The starting design was an 87-residue minibinder set against a bacterial gamma-glutamylcyclotransferase AIG2-like domain-containing protein. All structures and binding effects described here were computed; none came from measurement.

Target sequence: MILYFAYGSNMSAVRMKQRLDWEAPRQSASLENYQLVFNQAGFNDPHWSPANIMPSRGGLVEGIVYEVEEKDLQILDVHEKYYQRFEVDILVSNGTSVKAITYLSQNAREEKSPTREYLNFLLEAKELLSPEYFEGLNRITVFSEDLLKQKGPSGKG

Starting design: MSEIFDSPEAEAAAREEFEKIFAEQKNFLGPVDISEEAAYRQFAALYKENGGEAKGYWLYVDPETGKAKFVKLEELDALFAEEKAKQ

Here is the predicted structure of the unmutated complex.
């Protein structure tokens, strides 16, 4: 059994079940001295970024820890191919510090806002997030393709 | 340092990874008190010591002096813990 810490779209239980073909046990968890960012460099759409994390003095990232097997991580490797596995110390819901695997990218680029659809995957975990962290996610600026079409990058609507 | 690597190919690989990571770290941290050449020499020594791993190197900026150095994640965690203990 391996602990996997999700801070991005895999915080959605539905998405994780679809990817793994089973419902892995899960609970809330946090990662100290990291910061949620949207700087994933990649071969994805250049207009928006999925989530990443960076070591950051005094920061906090909330997320979901799943109990998985190595075969599940091999599946996630395919979905996270532009990220690398790192072992981190997380705090689980009872306050215990445990080691978990997470995916983090050092192929960063200039930060770009996530889409509403992407951010909604994180917001689906509302019941497992502190109210303060959830409110912080809701304040994140989102990319809107319609604003580019109407007004260019400035987006005055 | 050029004496760290025995071939131009090994040096080129290390330099390429350094440039990506150093740019990322500066974009995230803002201006850092270390020259690019000094940063590369620190990176290159760690990179070779760790068997040429492509990733896993971060800049630590000492909050008292402002000086920067490259470290692996476990050292970074320890340094942050030490800082918190001094508060």
């Amino acid at each position: 059994m391996i602990l996997y810490f999700a801070y991005g779209s895999n915080m959605s239980a539905v998405r994780m079940k679809q990817r793994l073909d089973w419902e892995a046990p899960r609970q809330s968890a946090s990662l100290e001295n990291y910061q949620l960012v949207f700087n994933q460099a990649g071969f994805n759409d250049p207009h928006w970024s999925p989530a990443n994390i960076m070591p950051s003095r005094g920061g906090l990232v909330e997320g979901i820890v799943y109990e998985v097997e190595e075969k599940d991580l091999q599946i996630l490797d395919v979905h996270e191919k532009y990220y690398q596995r790192f072992e981190v110390d997380i705090l689980v819901s009872n306050g215990t510090s445990v080691k978990a695997i997470t995916y983090l990218s050092q192929n960063a680029r200039e930060e770009k806002s996530p889409t509403r659809e992407y951010l909604n995957f994180l917001l689906e975990a509302k019941e497992l997030l502190s109210p303060e962290y959830f409110e912080g996610l809701n304040r994140i600026t989102v990319f809107s393709e319609d604003l580019l079409k109407q007004k260019g990058p400035s987006g005055k609507g | 340092m050029s004496e760290i690597f025995d071939s131009p190919e090994a040096e080129a690989a290390a330099r390429e990874e350094f440039e990506k990571i150093f740019a990322e770290q500066k974009n995230f941290l803002g201006p850092v008190d270390i020259s690019e050449e000094a940063a590369y020499r620190q990176f290159a020594a760690l990179y070779k010591e760790n068997g040429g791993e492509a990733k896993g190197y971060w800049l630590y900026v000492d909050p008292e002096t402002g000086k920067a150095k490259f470290v692996k994640l476990e050292e970074l965690d320890a340094l942050f813990a030490e800082e918190k203990a001094k508060q």

The binder lay across a surface of strands and loops. From its first helix, Glu24 touched target Met54 and Ala108 and hydrogen-bonded to Gln106, while Phe28 rested on target Gln35, Met54 and Ser56. Binder Lys55 lay against target Gln84 and Gln106. Binder Gly56 and Tyr57 made backbone hydrogen bonds to target Gln106, as Val61 did to target Arg57, and between them Trp58 covered target Pro55, Leu104 and Gln106. The binder's third helix brought Leu73, Leu76, Phe80 and Glu83 against target Asn33, Tyr34 and the stretch from Pro55 to Arg57.

Each trial made one substitution in the best design so far, called the parent, and was judged against it.

## Trial 1: Leu76Glu

When Leu76Glu was introduced, the predicted complex was far weaker. Leucine, on the third helix, had packed against target Pro55, and the glutamate variant could not be placed reliably. A proline ring offers a carboxylate no hydrogen bond, so burying the charge there was probably costly.

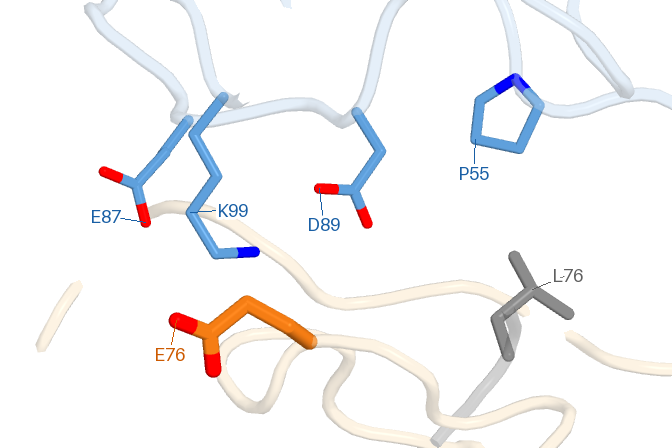
Leu76Glu laid onto the parent's pose, with the old side chain gray, the new one orange, and target Pro55, Glu87, Asp89 and Lys99 blue. The close-ups each come from a single predicted structure, whose polar contacts are dashed; the text follows the consensus of the predictions, so the two can differ.

## Trial 2: Leu76Trp

With Leu76Trp applied to the binder, predicted binding went down sharply. No dependable pose remained to replace leucine's contact with target Pro55. Tryptophan is also hydrophobic but much larger, which suggested that fit mattered here as well as nonpolar character.

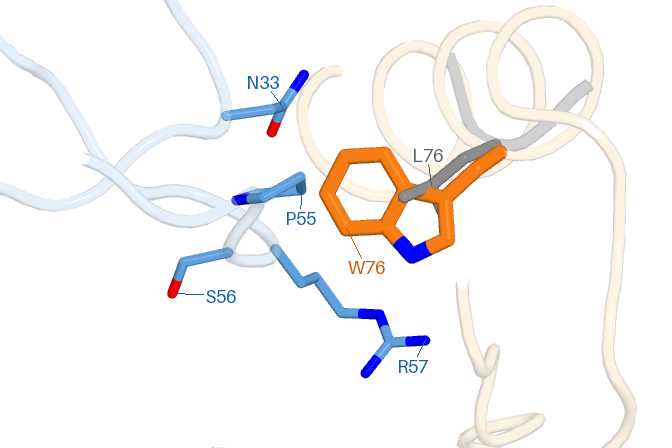
Leu76Trp laid onto the parent's pose, near target Asn33, Pro55, Ser56 and Arg57.

## Trial 3: Glu83Gln

Following Glu83Gln, the modelled complex was much less stable. Glutamate had formed a salt bridge from the third helix to target Arg57, and the variant's placement was uncertain. Glutamine keeps nearly the same shape without the charge, so the charge pairing was the likely loss.

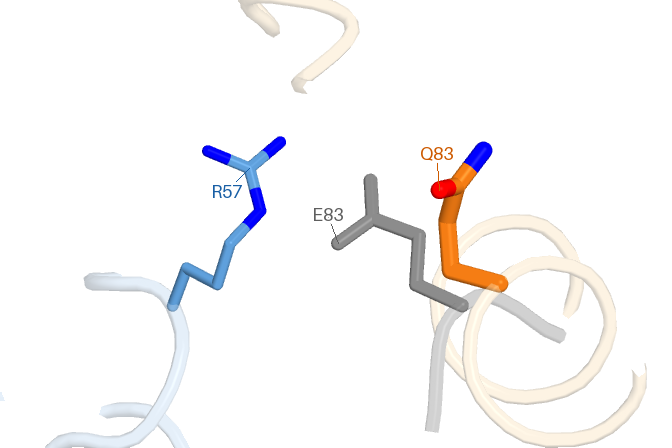
Glu83Gln superimposed on the parent's pose, beside target Arg57.

## Trial 4: Tyr60Phe

For Tyr60Phe, the computed verdict was strongly unfavorable. This tyrosine on the first strand only grazed target Arg57, yet removing its hydroxyl left no convincing binding arrangement. So faint a contact did not explain so large a loss.

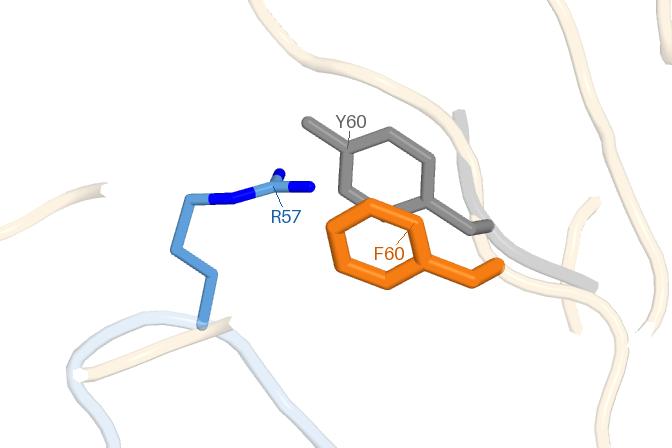
Tyr60Phe beside target Arg57.

## Trial 5: Trp58Ile

Trp58Ile was predicted to reduce affinity greatly. The tryptophan had reached from the first strand across target Pro55, Leu104 and Gln106, whereas the isoleucine variant found no well-defined seat. A short, branched side chain presumably could not span the surface covered by the broad indole ring.

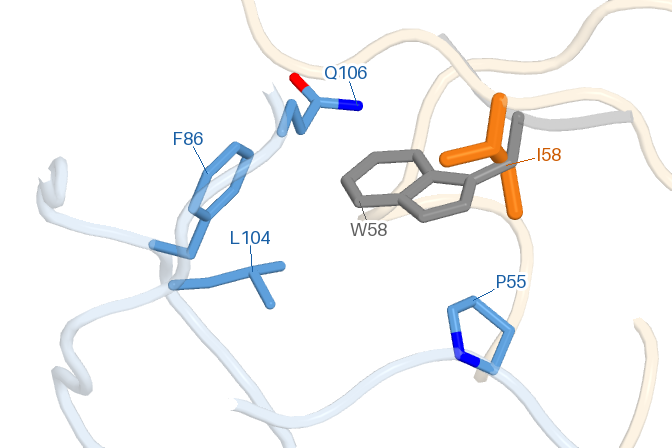
Trp58Ile with target Pro55, Phe86, Leu104 and Gln106.

## Trial 6: Val61Tyr

Making Val61Tyr sent predicted binding steeply down. The backbone hydrogen bond to target Arg57 survived, although binder Lys55 lost its contact with target Gln106. These changes hardly accounted for the result; compact valine may simply have suited the binder's strand better. The starting design remained the parent.

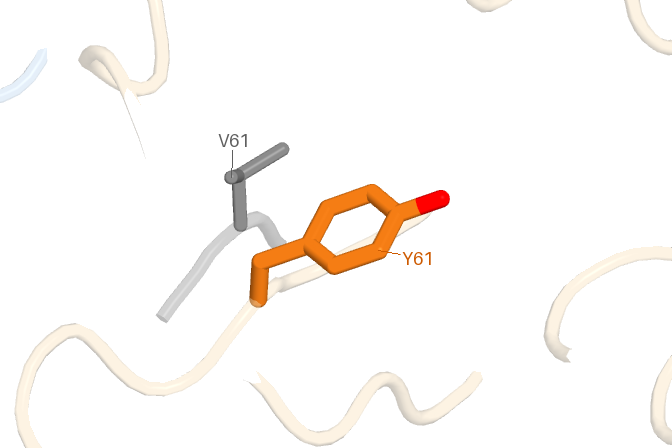
Val61Tyr, with no target residue close enough to be drawn.

## Trial 7: Tyr57Ile

When Tyr57Ile was introduced, the predicted complex was tighter. Position 57 kept its backbone hydrogen bond to target Gln106. Nearby, binder Lys55 left target Gln84 and Gln106 to lie on Phe86 and hydrogen-bond to the backbone of Arg85. Isoleucine branches at its β-carbon and favors strands, so it may have helped indirectly by settling the first strand and the preceding loop. This variant became the parent.

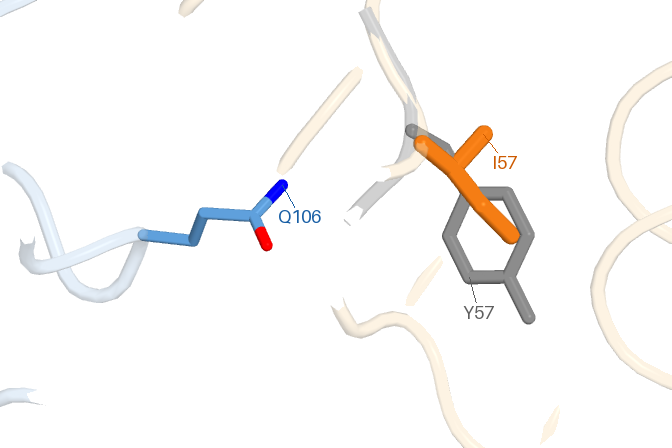
Tyr57Ile beside target Gln106.

## Trial 8: Lys84Phe

With Lys84Phe applied, computed binding fell sharply. The lysine, on the third helix, had made a salt bridge with target Glu32; phenylalanine merely brushed target Arg85. The binder shifted, and its Trp58 lost contact with target Leu104. The charge pair may have helped hold the binder in register.

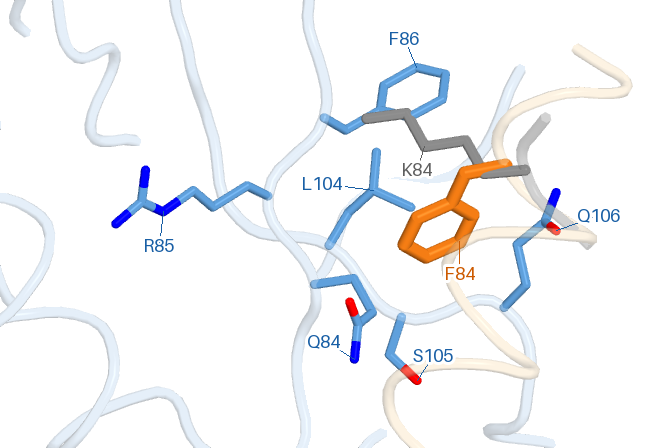
Lys84Phe with the parent laid onto the new pose, near target Gln84, Arg85, Phe86 and Leu104 to Gln106.

## Trial 9: Lys55Ile

Following Lys55Ile, the modelled complex was far less stable. Isoleucine still touched target Phe86 and added Gln84, but it could not donate lysine's hydrogen bond to the backbone of target Arg85. The added packing apparently did not repay that loss.

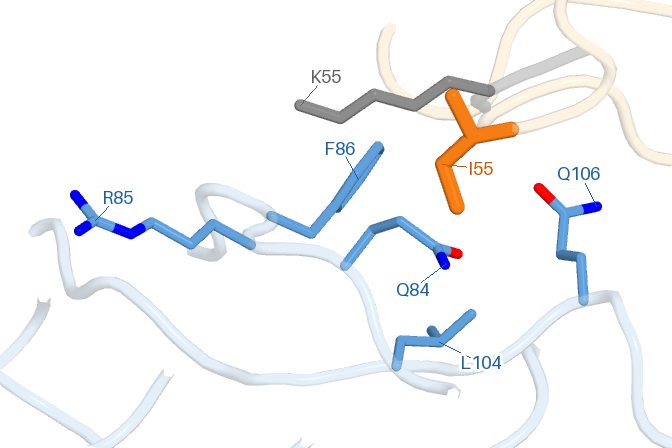
Lys55Ile among target Gln84, Arg85, Phe86, Leu104 and Gln106.

## Trial 10: Ile57Ser

The predicted verdict on Ile57Ser was unfavorable. The backbone hydrogen bond to target Gln106 persisted, and binder Lys55 regained contact with target Gln84. Since tyrosine, isoleucine and serine all made the same bond, their differences probably arose within the binder, where small, polar serine would support a strand less well than isoleucine.

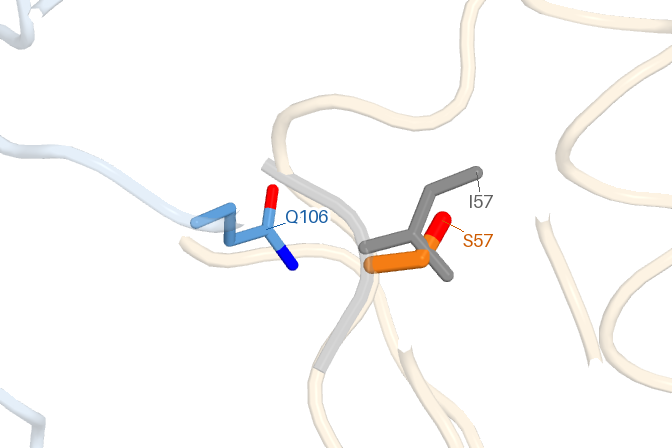
Ile57Ser beside target Gln106.

## Trial 11: Glu24Lys

Glu24Lys was computed to be a strongly affinity-reducing change. In this parent, glutamate hydrogen-bonded to target Asn39 and lay against Met54 and Ala108. With lysine, the binder had no trustworthy pose. A long, positive side chain may have been hard to accommodate there, particularly with target Arg109 in the vicinity.

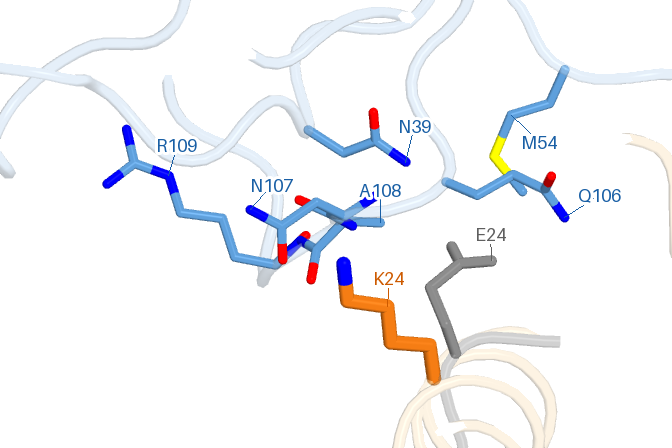
Glu24Lys laid onto the parent's pose, near target Asn39, Met54 and Gln106 to Arg109.

## Trial 12: Phe28Leu

Making Phe28Leu lowered expected binding greatly. Phenylalanine had covered target Gln35, Met54 and Ser56, while leucine reached only Met54. Binder Glu24 also parted from target Met54, and binder Phe80 from target Ser56. The broad ring seemed both to fill its own patch and to keep other contacts seated.

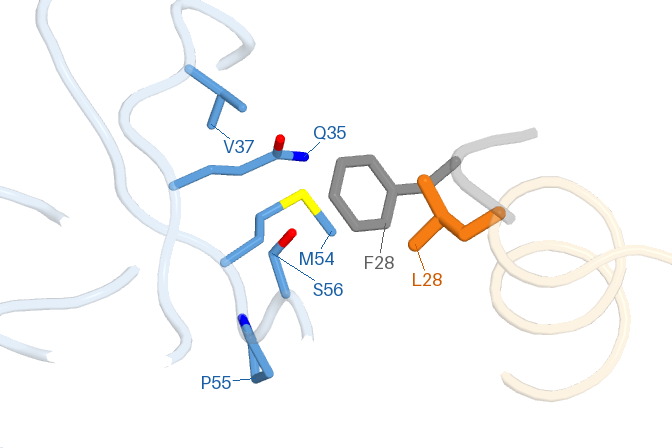
Phe28Leu with target Gln35, Val37, Met54, Pro55 and Ser56.

## Trial 13: Leu76Phe

When Leu76Phe was introduced, the predicted complex was much weaker. As with glutamate and tryptophan, replacing the leucine that met target Pro55 left the binder's position unresolved. Together, these variants pointed to a snug site suited to a medium-sized aliphatic side chain.

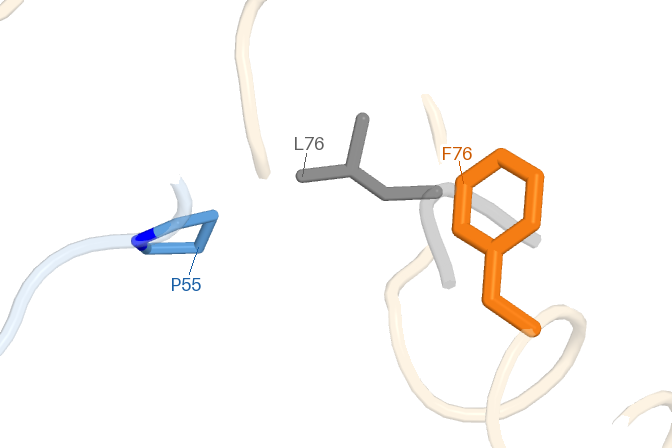
Leu76Phe superimposed on the parent's pose, beside target Pro55.

## Trial 14: Lys55Phe

With Lys55Phe applied, predicted binding went down. The ring spread over target Gln84, Phe86, Leu104 and Gln106, and binder Leu73 gained target Pro55. However, the hydrogen bond to target Arg85 disappeared, and binder Glu24, Trp58 and Phe80 lost target Met54, Leu104 and Ser56, respectively. As with isoleucine, more local packing seemed a poor exchange for lysine's polar contact.

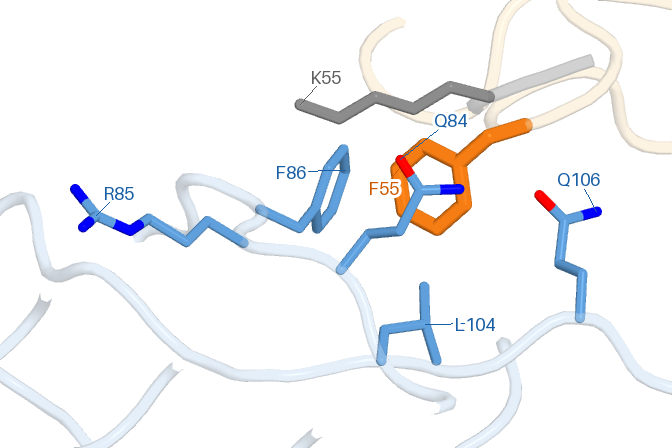
Lys55Phe among target Gln84, Arg85, Phe86, Leu104 and Gln106.

## Trial 15: Val61Arg

Following Val61Arg, the modelled complex was less stable. The backbone hydrogen bond to target Arg57 was unchanged, so the contacts offered no explanation. Arginine and tyrosine both lack valine's β-branching, consistent with a role for valine in shaping the strand.

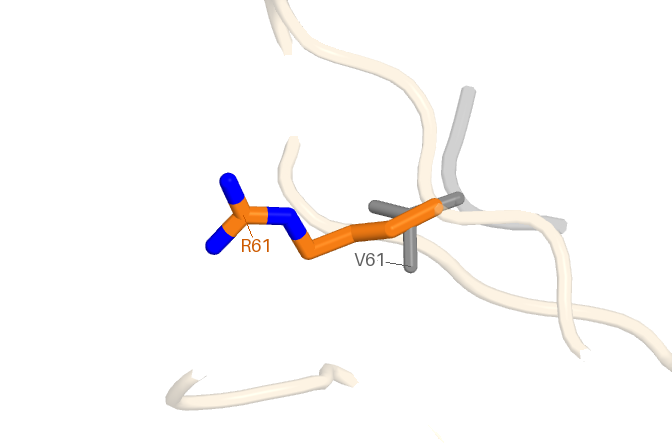
Val61Arg, with no target residue near enough to appear.

## Trial 16: Glu24Ala

For Glu24Ala, the computed verdict was favorable. Alanine gave up the hydrogen bond to target Asn39 and only skimmed Met54, Gln106, Asn107 and Ala108. Along the same helix, however, binder Ile21 gained target Gln106 and binder Phe28 gained target Val37. A small side chain probably let the helix settle in a way that neither glutamate nor lysine allowed. The substitution joined Tyr57Ile in the parent.

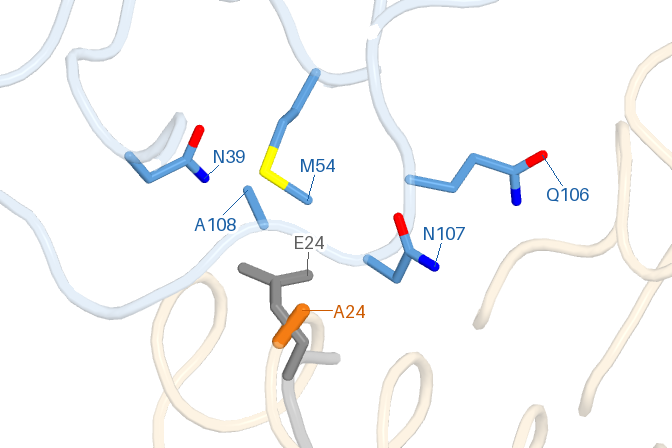
Glu24Ala with target Asn39, Met54, Gln106, Asn107 and Ala108.

## Trial 17: Glu83Tyr

Glu83Tyr was predicted to cost a great deal of affinity. Glutamate had both lain against target Arg57 and paired with its charge, and the tyrosine variant could not be positioned with confidence. Although an aromatic ring can stack on arginine, tyrosine appeared no more able than glutamine to stand in for the negative charge.

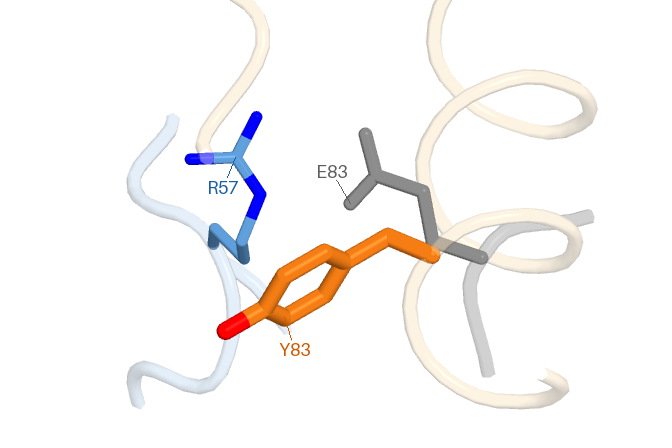
Glu83Tyr laid onto the parent's pose, beside target Arg57.

## Trial 18: Asp77Met

Making Asp77Met raised predicted binding. Aspartate had made no lasting contact with the target, whereas methionine reached from the third helix to target Asn33, Tyr34 and Pro55. Its longer, flexible, nonpolar side chain plausibly extended the patch formed by binder Leu76 and Phe80. The substitution was kept.

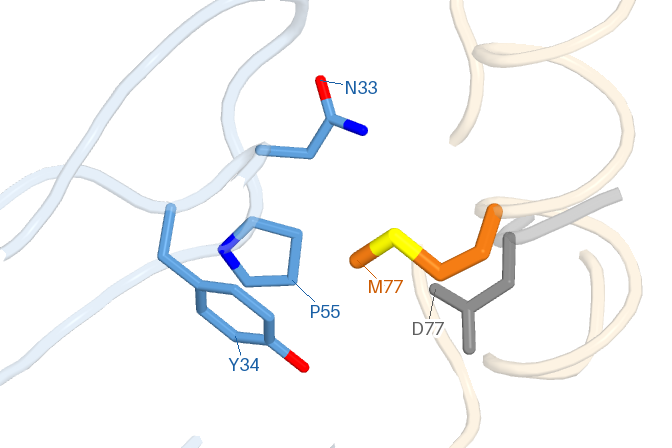
Asp77Met with target Asn33, Tyr34 and Pro55.

## The resulting design and the target's preferences

The best design combined Glu24Ala, Tyr57Ile and Asp77Met. It ranked far above the starting design in predicted binding, and its interface was modelled with confidence.

Final design: MSEIFDSPEAEAAAREEFEKIFAAQKNFLGPVDISEEAAYRQFAALYKENGGEAKGIWLYVDPETGKAKFVKLEELMALFAEEKAKQ

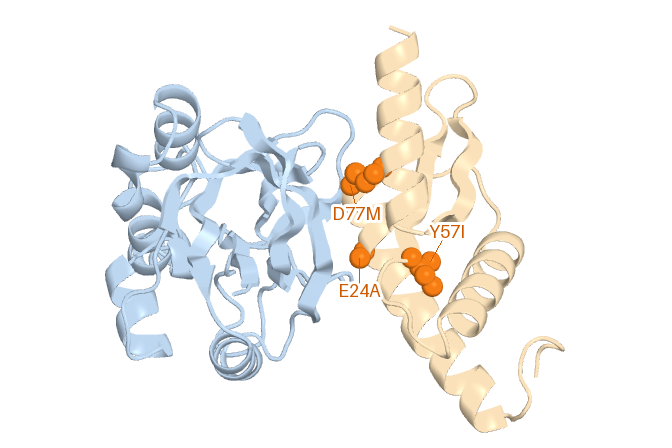
The whole final complex, with the target pale blue, the binder pale orange, and the side chains that differ from the start as orange spheres.

The predictions favored a closely fitted nonpolar surface around target Met54 and Pro55. On the binder, this meant broad aromatic rings at Phe28 and Trp58, leucine at position 76 and methionine at 77, with a small residue at 24 that apparently left room for its neighbors to pack. Around that center they favored specific polar partners: binder Glu83 for target Arg57, binder Lys84 for target Glu32, and binder Lys55 for the backbone of target Arg85. At binder positions 57 and 61, which bonded through the backbone, β-branched isoleucine and valine fared best, and tyrosine was preferred to phenylalanine at 60 for reasons the contacts left unclear.

The predictions disfavored shrinking the aromatic anchors, placing a negative charge or a ring at 76, putting lysine at 24, and exchanging the charged residues at 55, 83 or 84 for neutral ones, even where the replacement touched more of the target.